# Designing a nanobody against molybdopterin synthase catalytic subunit

The target was the molybdopterin synthase catalytic subunit from Verrucomicrobiales, possibly a single domain of it.

Target sequence: MHKLDLFLSNKALENTDPEWNPQFGAELIFWGVVRKIEKGKIIKGIEYSSYEDMAYKIAKNMSDEAFTKFGDHNAKIIHRIGFVPVCKPSVVLRVSTPHSKSSYQLSEWYLDKIKNTLPIWKKFI

Starting nanobody, numbered sequentially along the chain: QVQLQESGGGLVQPGGSLRLSCAASGSISSLDMLGWYRQPPGKQREWVATITSKGKLFYADSVKGRFAISRDNAKNTVYLQMNDLKPEDTAVYYCNAIKDGEPSWGQGTQVTVSS

Predicted starting complex, target first:
């Protein structure tokens, strides 16, 4: 069994503790934060955009692939849409798994997919 | 940024077919995603189809089964085969490429399906 929840939020990110699953003994949480220097230039922040229908279809495919590779898990991605200033988080990823080793593997895998596959577009400001 | 130029739009009767092409100024093999979007009259631009760098295909529900996205890396070209066209498919169609989260857009090609 597996579930990925994707949320696209126009508000500052919050990360509320979930209802814990009695089968899952590990959770990893990653915060992506906007930094001051991008591609050698000082920025004020990042403007994020996405096409919601596209993002949800791709996210569903991501979770099915993740289950095939790594097994049972829950994952939650909350990604901010709109302007995110420097020193504020743009994304939080939560991964819950039966054992800690798979939570590290899945977190790395999901972060790569957020960067390279999930259709959330950025413009440096 | 890669430059993109669409072609193949036009006027077609309902039930007809068109094939759109999108020529890229550079290699498309290194891009994260390639896709087609459309802007119907008076509406916001909406997503149509995507092909990923690993060849995965995604379609909006409104076009699934009727449209097919493909690419030719040797020609640096992306295609959209549109079959069984309907009046609601009338729109300006845009080609899009994404690298490291940064989009590049073409100028668009008009598709008109007359009822």
């Amino acid at each position: 069994m597996h579930k990925l929840d994707l949320f696209l939020s126009n508000k500052a990110l919050e990360n509320t503790d979930p209802e814990w699953n009695p089968q899952f003994g590990a959770e990893l949480i990653f915060w992506g934060v906007v930094r001051k220097i991008e591609k050698g230039k000082i920025i004020k922040g990042i403007e994020y955009s996405s096409y919601e229908d596209m993002a949800y279809k791709i996210a569903k495919n991501m979770s099915d692939e993740a289950f095939t590779k790594f097994g049972d898990h829950n994952a939650k991605i909350i990604h901010r849409i709109g302007f995110v200033p420097v020193c504020k988080p743009s994304v939080v990823l939560r991964v819950s798994t039966p054992h800690s080793k798979s939570s590290y593997q899945l977190s790395e895998w999901y972060l790569d997919k957020i960067k390279n596959t999930l259709p959330i577009w950025k413009k440096f400001i | 940024q890669v430059q993109l130029q669409e072609s193949g739009g036009g006027l077609v009767q309902p039930g007809g077919s068109l094939r759109l092409s999108c020529a890229a100024s550079g290699s498309i093999s290194s891009l994260d995603m390639l896709g087609w979007y459309r802007q119907p009259p008076g509406k916001q631009r909406e997503w149509v189809a995507t092909i990923t760098s690993k060849g995965k295909l995604f379609y909006a529900d409104s076009v699934k089964g009727r449209f097919a996205i493909s690419r030719d890396n040797a020609k640096n070209t992306v295609y959209l085969q549109m079959n069984d066209l309907k009046p609601e498919d009338t729109a300006v169609y845009y080609c899009n490429a994404i690298k490291d989260g940064e989009p590049s857009w073409g100028q668009g090609t008009q598709v008109t399906v007359s009822s």

Every structure and every change in binding described here was predicted rather than measured.

## 1. Phe58 to Tyr

For the Phe58 to Tyr mutant, in CDR2, we expected weaker binding than for the starting nanobody. The phenylalanine had rested against Ile58 and Asn61 of the target. Tyrosine adds only a hydroxyl, which may be costly to bury beside an isoleucine, but the mutant could not be placed reliably on the target, so that remained a guess.

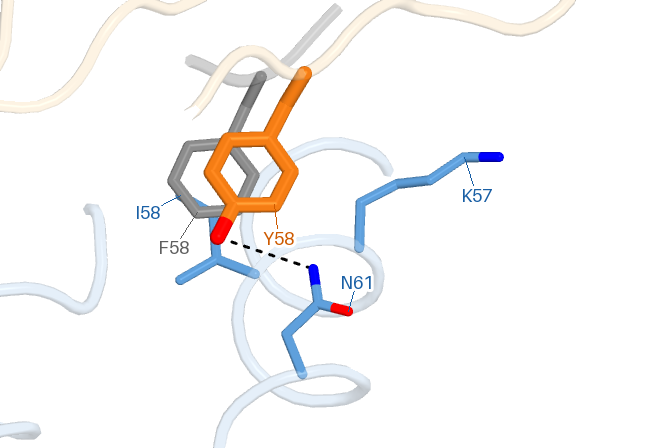
Phe58 to Tyr beside target Lys57, Ile58 and Asn61, with the old side chain in gray, the new one in orange and target residues in blue. Here and below, any dashes link polar atoms that lie close in one sampled model; only those that persist from model to model count as bonds in the text.

## 2. Tyr59 to Pro

The predicted verdict on Tyr59 to Pro, also in CDR2, was a loss. The tyrosine only grazed target Lys57, so there was little direct contact to give up, yet the mutant yielded no trustworthy complex. Proline restricts the backbone and removes its amide hydrogen, and may have distorted the stretch that presents the binder's Phe58.

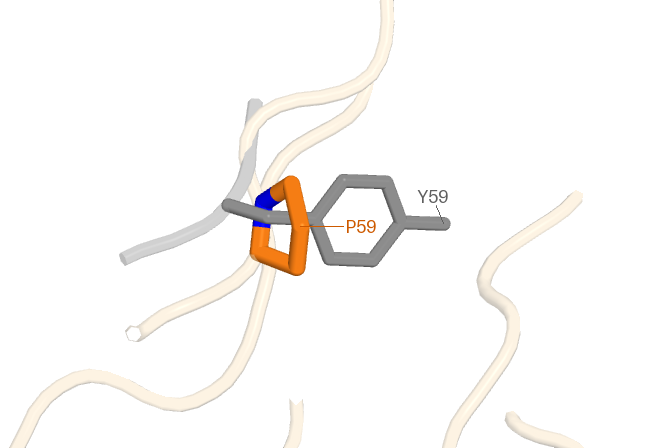
Tyr59 to Pro, with no target residue near enough to be drawn.

## 3. Pro103 to Trp

Swapping Pro103 to Trp in CDR3 gave a mutant modelled to underperform the parent sequence by a wide margin. Proline had packed against target Trp121, and with tryptophan there the binding orientation became uncertain. Most likely the large indole had no room.

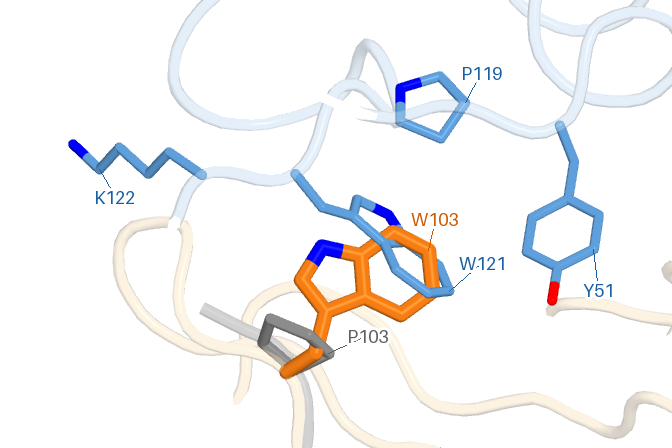
Pro103 to Trp, laid onto the earlier design's pose, with target Tyr51, Pro119, Trp121 and Lys122.

## 4. Asp100 to Ala

With Asp100 changed to Ala in CDR3, the nanobody was predicted to outbind the parent sequence. Both residues made only glancing contact with target Lys122, so the contacts did not explain the gain. Alanine might suit the loop's shape better or be cheaper to desolvate. The swap was carried forward.

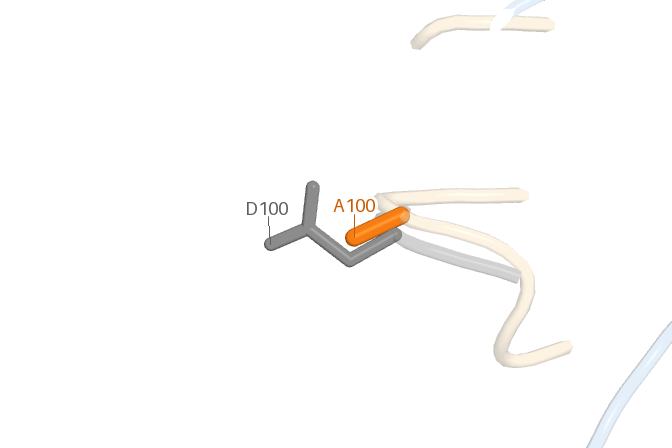
Asp100 to Ala, with no target residue within drawing range.

## 5. Pro103 to Gly

Pro103 to Gly made the computed binding stronger. Glycine hardly reached target Trp121, where proline had packed, and the binder's Trp105 also lost its contact with that ring. In exchange, the binder's Asn96 now packed against Trp121 and hydrogen-bonded to it, while its Asp32 met target Asn116.

A smaller, more flexible residue apparently let CDR3 settle differently around the tryptophan, with the benefit showing up at other positions. Gly103 joined Ala100 in the parent sequence.

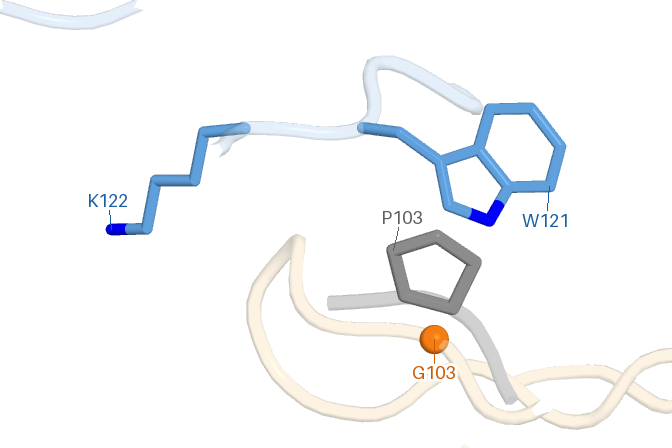
Pro103 to Gly, with target Trp121 and Lys122.

## 6. Gly101 to Met

In the prediction, Gly101 to Met left complex formation essentially unaffected. This CDR3 glycine made a main-chain hydrogen bond to the backbone of target Lys122. Methionine kept that bond and added packing against target Tyr48, Lys115, Ile120 and Lys122. The cost of ordering a long side chain may have offset the new contacts. Glycine stayed.

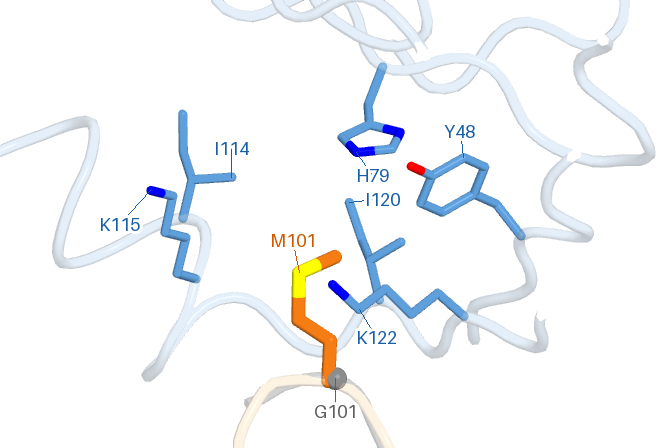
Gly101 to Met among target Tyr48, His79, Ile114, Lys115, Ile120 and Lys122.

## 7. Tyr59 to Val

For Tyr59 to Val, we expected binding on par with the parent sequence. Valine brushed target Lys57 just as tyrosine had. Elsewhere, the binder's Met33 lost contact with target Thr117, and its Asp61 no longer sat close to the like-charged target Asp53. The aromatic ring seemed dispensable, which pointed to the backbone as proline's problem. The swap was not kept.

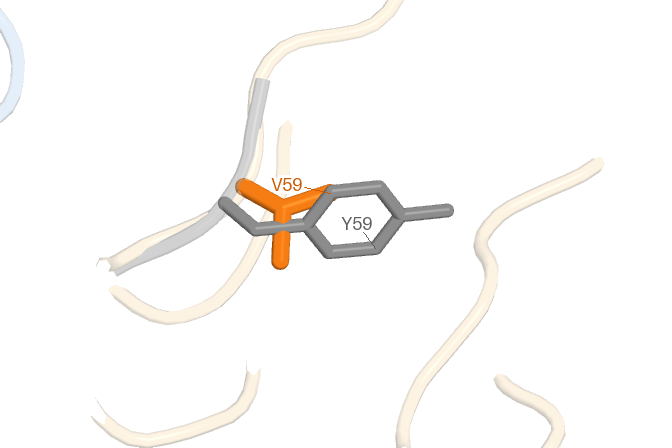
Tyr59 to Val, with no target residue close enough to appear.

## 8. Ile98 to Phe

The computed verdict on Ile98 to Phe, in CDR3, was a gain. Isoleucine had packed only against target Trp121, whereas phenylalanine covered Pro119 and Ile120 as well. These residues form a hydrophobic patch where a target loop runs into a strand, and a broad aromatic ring plausibly buried more of it. Phe98 entered the parent sequence alongside Ala100 and Gly103.

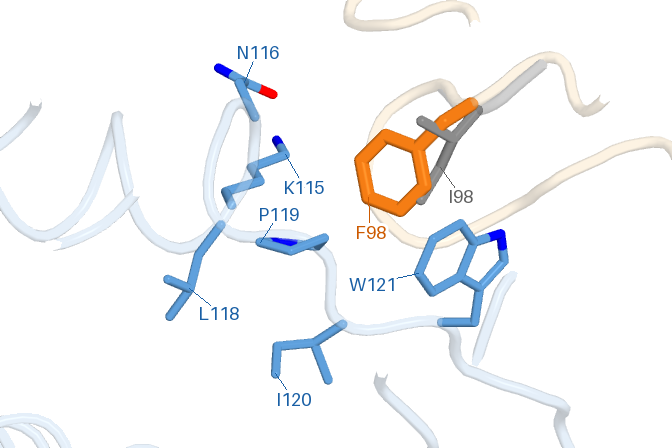
Ile98 to Phe, with target Lys115, Asn116, Leu118, Pro119, Ile120 and Trp121.

## 9. Met33 to Leu

The Met33 to Leu mutant, in CDR1, paralleled the parent sequence in modelled binding. Methionine by now lay against target Met54 and Pro119. Leucine held on to Pro119 and traded Met54 for Ile58. One hydrophobic contact replaced another, apparently an even exchange, and methionine was retained.

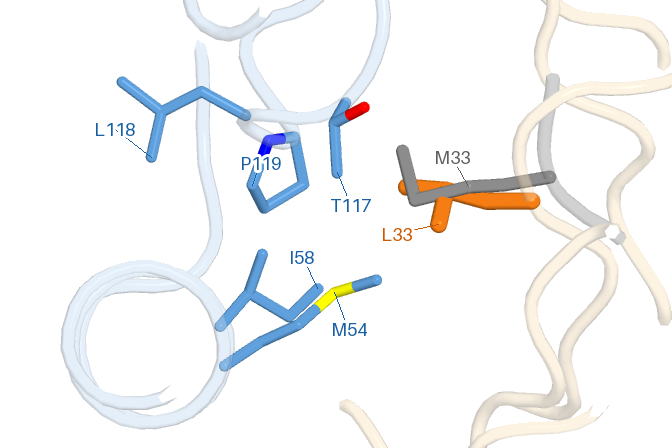
Met33 to Leu, with target Met54, Ile58, Thr117, Leu118 and Pro119.

## 10. Gly101 to Met

With Gly101 changed to Met, this time alongside Phe98, the nanobody was predicted to match the parent sequence. Methionine again packed on target Tyr48, Lys115, Ile120 and Lys122. It preserved glycine's backbone hydrogen bond to Lys122 and added another to Lys115, while the binder's Trp105 came away from target Tyr51. In both backgrounds, extra contacts here brought no net benefit, and glycine remained.

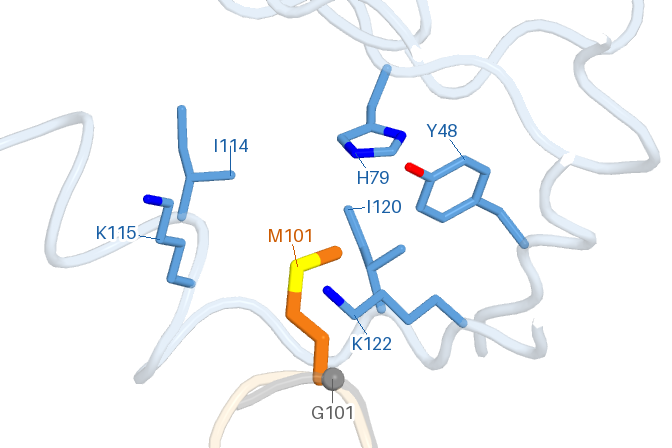
Gly101 to Met in the Phe98 background, with target Tyr48, His79, Ile114, Lys115, Ile120 and Lys122.

## 11. Gly103 to Met

Gly103 to Met made the predicted binding much weaker. Methionine did pack against target Trp121, which glycine only skimmed, but the binder's Tyr37 and Asn96 both lost their packing on that ring. Its Arg45 also lost a hydrogen bond to target Tyr51. The side chain seemed to act as a wedge, making its own contact at the expense of those around it, and it was dropped.

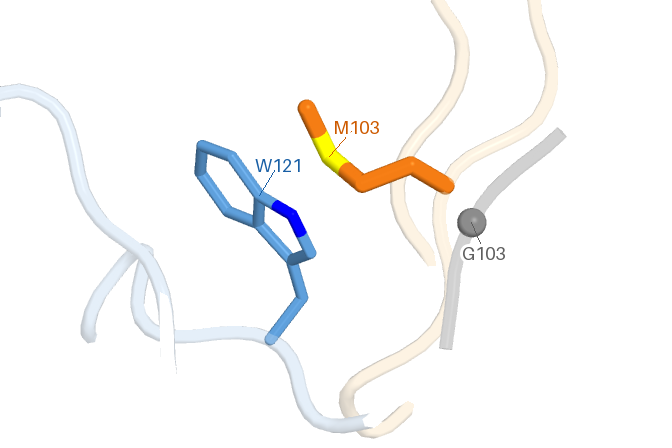
Gly103 to Met beside target Trp121.

## 12. Lys56 to Thr

Lys56 to Thr, in CDR2, left the computed complex about as favorable as before. Lysine had lain against target Asn61, and the shorter threonine scarcely reached it. That contact evidently counted for little, and the parent sequence was unchanged.

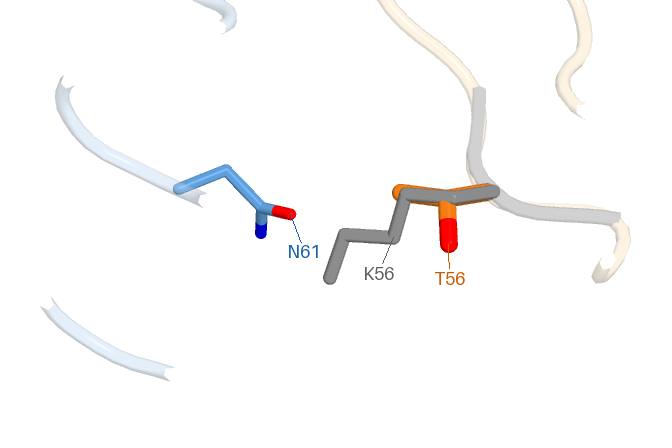
Lys56 to Thr beside target Asn61.

## 13. Asp32 to Asn

For Asp32 to Asn, in CDR1, we expected about the same binding as for the parent sequence. Both side chains packed against target Asn116. They are nearly identical in shape, so the result suggested that the negative charge was unimportant against this neutral partner. Aspartate stayed.

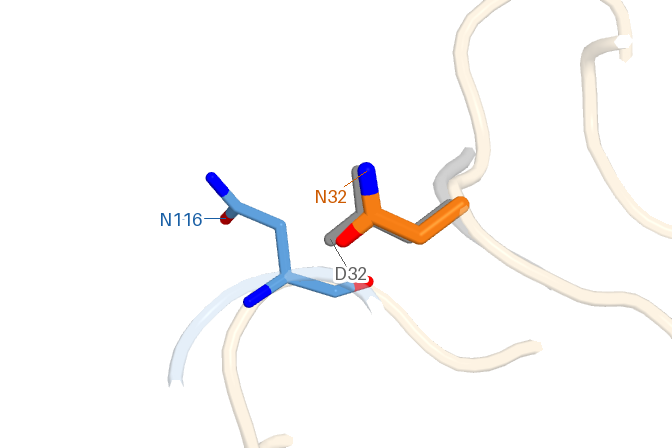
Asp32 to Asn beside target Asn116.

## 14. Tyr59 to Asn

The predicted verdict on Tyr59 to Asn was neutral. Asparagine, like tyrosine, only skirted target Lys57. The binder's Asp61 again moved out of close range of target Asp53, with no evident reward. Position 59 seemed as indifferent to a small polar residue as to valine, and the swap was set aside.

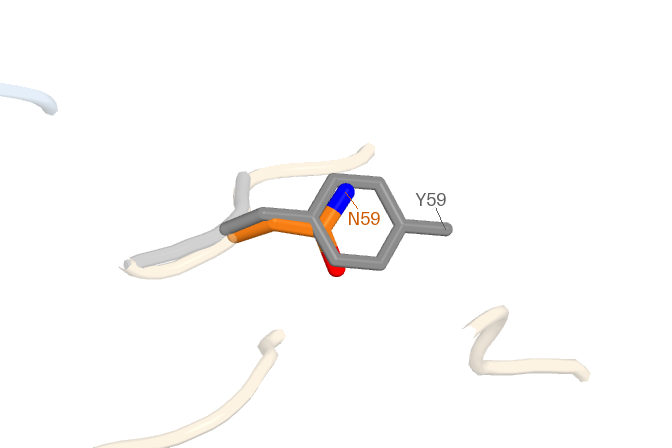
Tyr59 to Asn, with no target residue near enough to be shown.

## 15. Phe98 to Gln

The Phe98 to Gln mutant was modelled to underperform the parent sequence. Glutamine kept the contact with target Trp121 but gave up Pro119 and Ile120. The binder's Glu102 gained packing on target Lys122, while its Arg45 lost the hydrogen bond to target Tyr51.

Glutamine and isoleucine each reached only the tryptophan, and each fared worse than phenylalanine. That supported the idea that covering the whole hydrophobic patch mattered. Phe98 was kept.

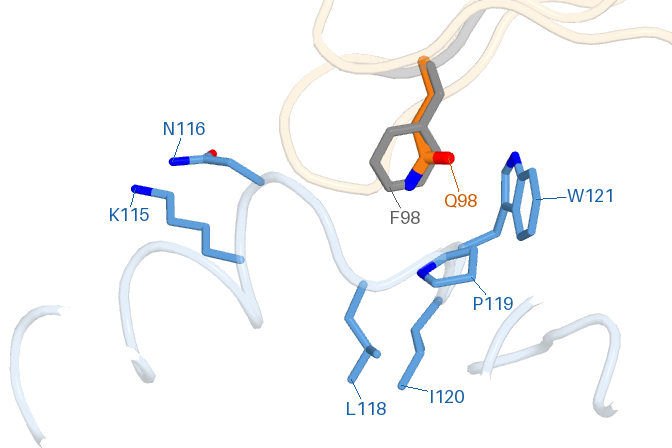
Phe98 to Gln, with target Lys115, Asn116, Leu118, Pro119, Ile120 and Trp121.

## 16. Asp32 to Ser

With Asp32 changed to Ser, the nanobody was predicted to bind about as well as the parent sequence. Aspartate's packing against target Asn116 gave way to a hydrogen bond from serine to that residue's backbone. Either way of meeting Asn116 seemed adequate for a small polar side chain, and aspartate was left in place.

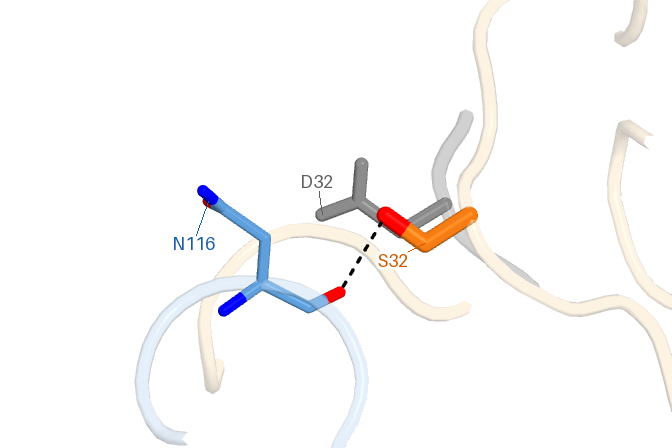
Asp32 to Ser beside target Asn116.

## 17. Gly103 to Thr

Gly103 to Thr made the computed binding far weaker. Glycine had sat just at the edge of target Trp121, and the threonine mutant had no dependable placement on the target. Even a modest, branched side chain was apparently too much. Since glycine also did better than proline, methionine and tryptophan, the position probably needed empty space, backbone freedom or both. It remained glycine.

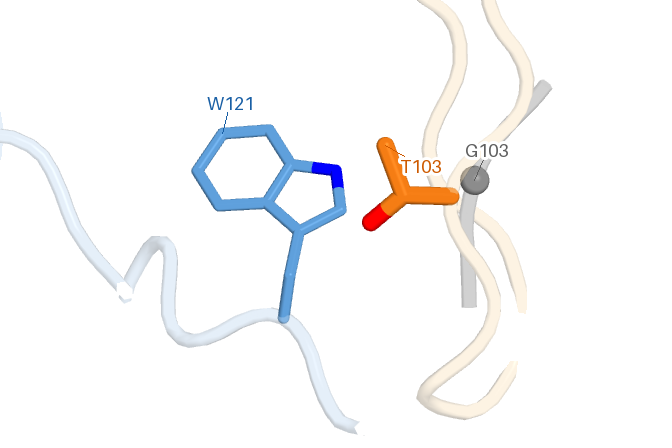
Gly103 to Thr, laid onto the earlier design's pose, with target Trp121.

## 18. Tyr59 to Glu

In the prediction, Tyr59 to Glu neither favored nor disfavored complex formation to any clear degree. Glutamate might have paired with target Lys57, but it only grazed it, as tyrosine had. The binder's Asp61 drew away from target Asp53, and its Trp105 lost contact with target Tyr51. Charge seemed to offer nothing here, and tyrosine stayed.

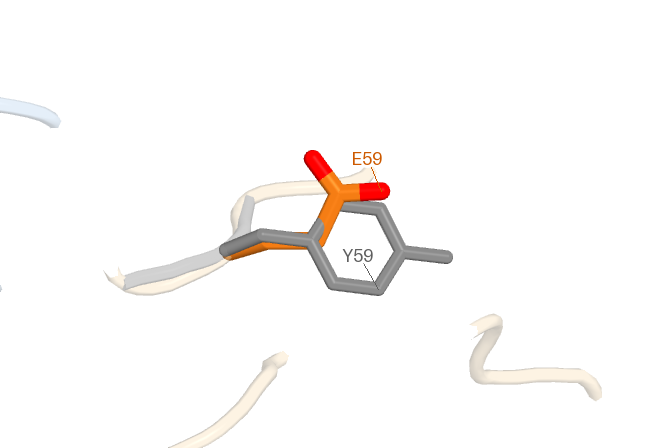
Tyr59 to Glu, with no target residue lying close enough to be drawn.

## The final design

The best design was the one reached in mutant 8, carrying Ile98 to Phe, Asp100 to Ala and Pro103 to Gly, all in CDR3. It was predicted to bind far better than the starting nanobody, with a confidently modelled interface.

Final sequence: QVQLQESGGGLVQPGGSLRLSCAASGSISSLDMLGWYRQPPGKQREWVATITSKGKLFYADSVKGRFAISRDNAKNTVYLQMNDLKPEDTAVYYCNAFKAGEGSWGQGTQVTVSS

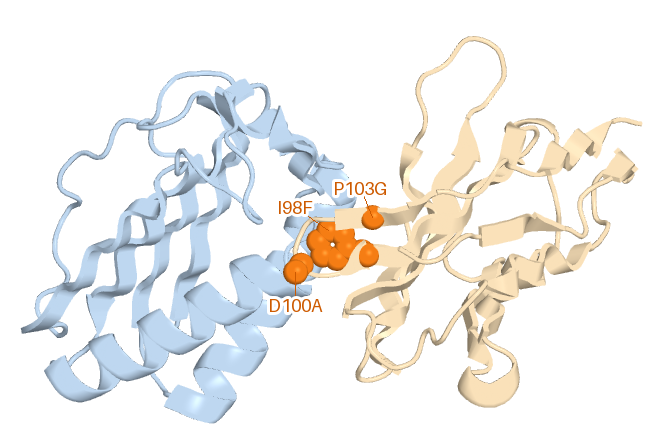
The whole final complex, with the target in pale blue, the binder in pale orange and the side chains that differ from the start as orange spheres.

## What this target wants from a binder

The predictions favored a CDR3 fitted closely around target Pro119, Ile120 and Trp121. On the binder, that meant a broad hydrophobic ring at 98 and glycine at 103, which appeared to let Asn96 pack against Trp121 and hydrogen-bond to it. Alanine was preferred to aspartate at 100, for reasons the contacts did not reveal. Position 101 paired with target Lys122 through its backbone, and glycine was enough for that.

The other side of the interface centered on target Tyr51 and the helix bearing Met54, Lys57, Ile58 and Asn61. Here the models favored phenylalanine over tyrosine at binder position 58 and accepted methionine or leucine at 33. The binder's Tyr37, Trp47, Thr50 and Trp105 supplied further packing, and Arg45 hydrogen-bonded to target Tyr51. Its Asp61 and Glu102 formed salt bridges with target Lys57 and Lys39, respectively. None of these last seven positions was varied, so their importance was inferred from contacts alone.

Binder positions 32, 56 and 59 were largely tolerant but offered no predicted gain. The models argued against proline at 59, a hydroxyl on the ring at 58, a polar residue like glutamine at 98 and, most strongly, added bulk at 103.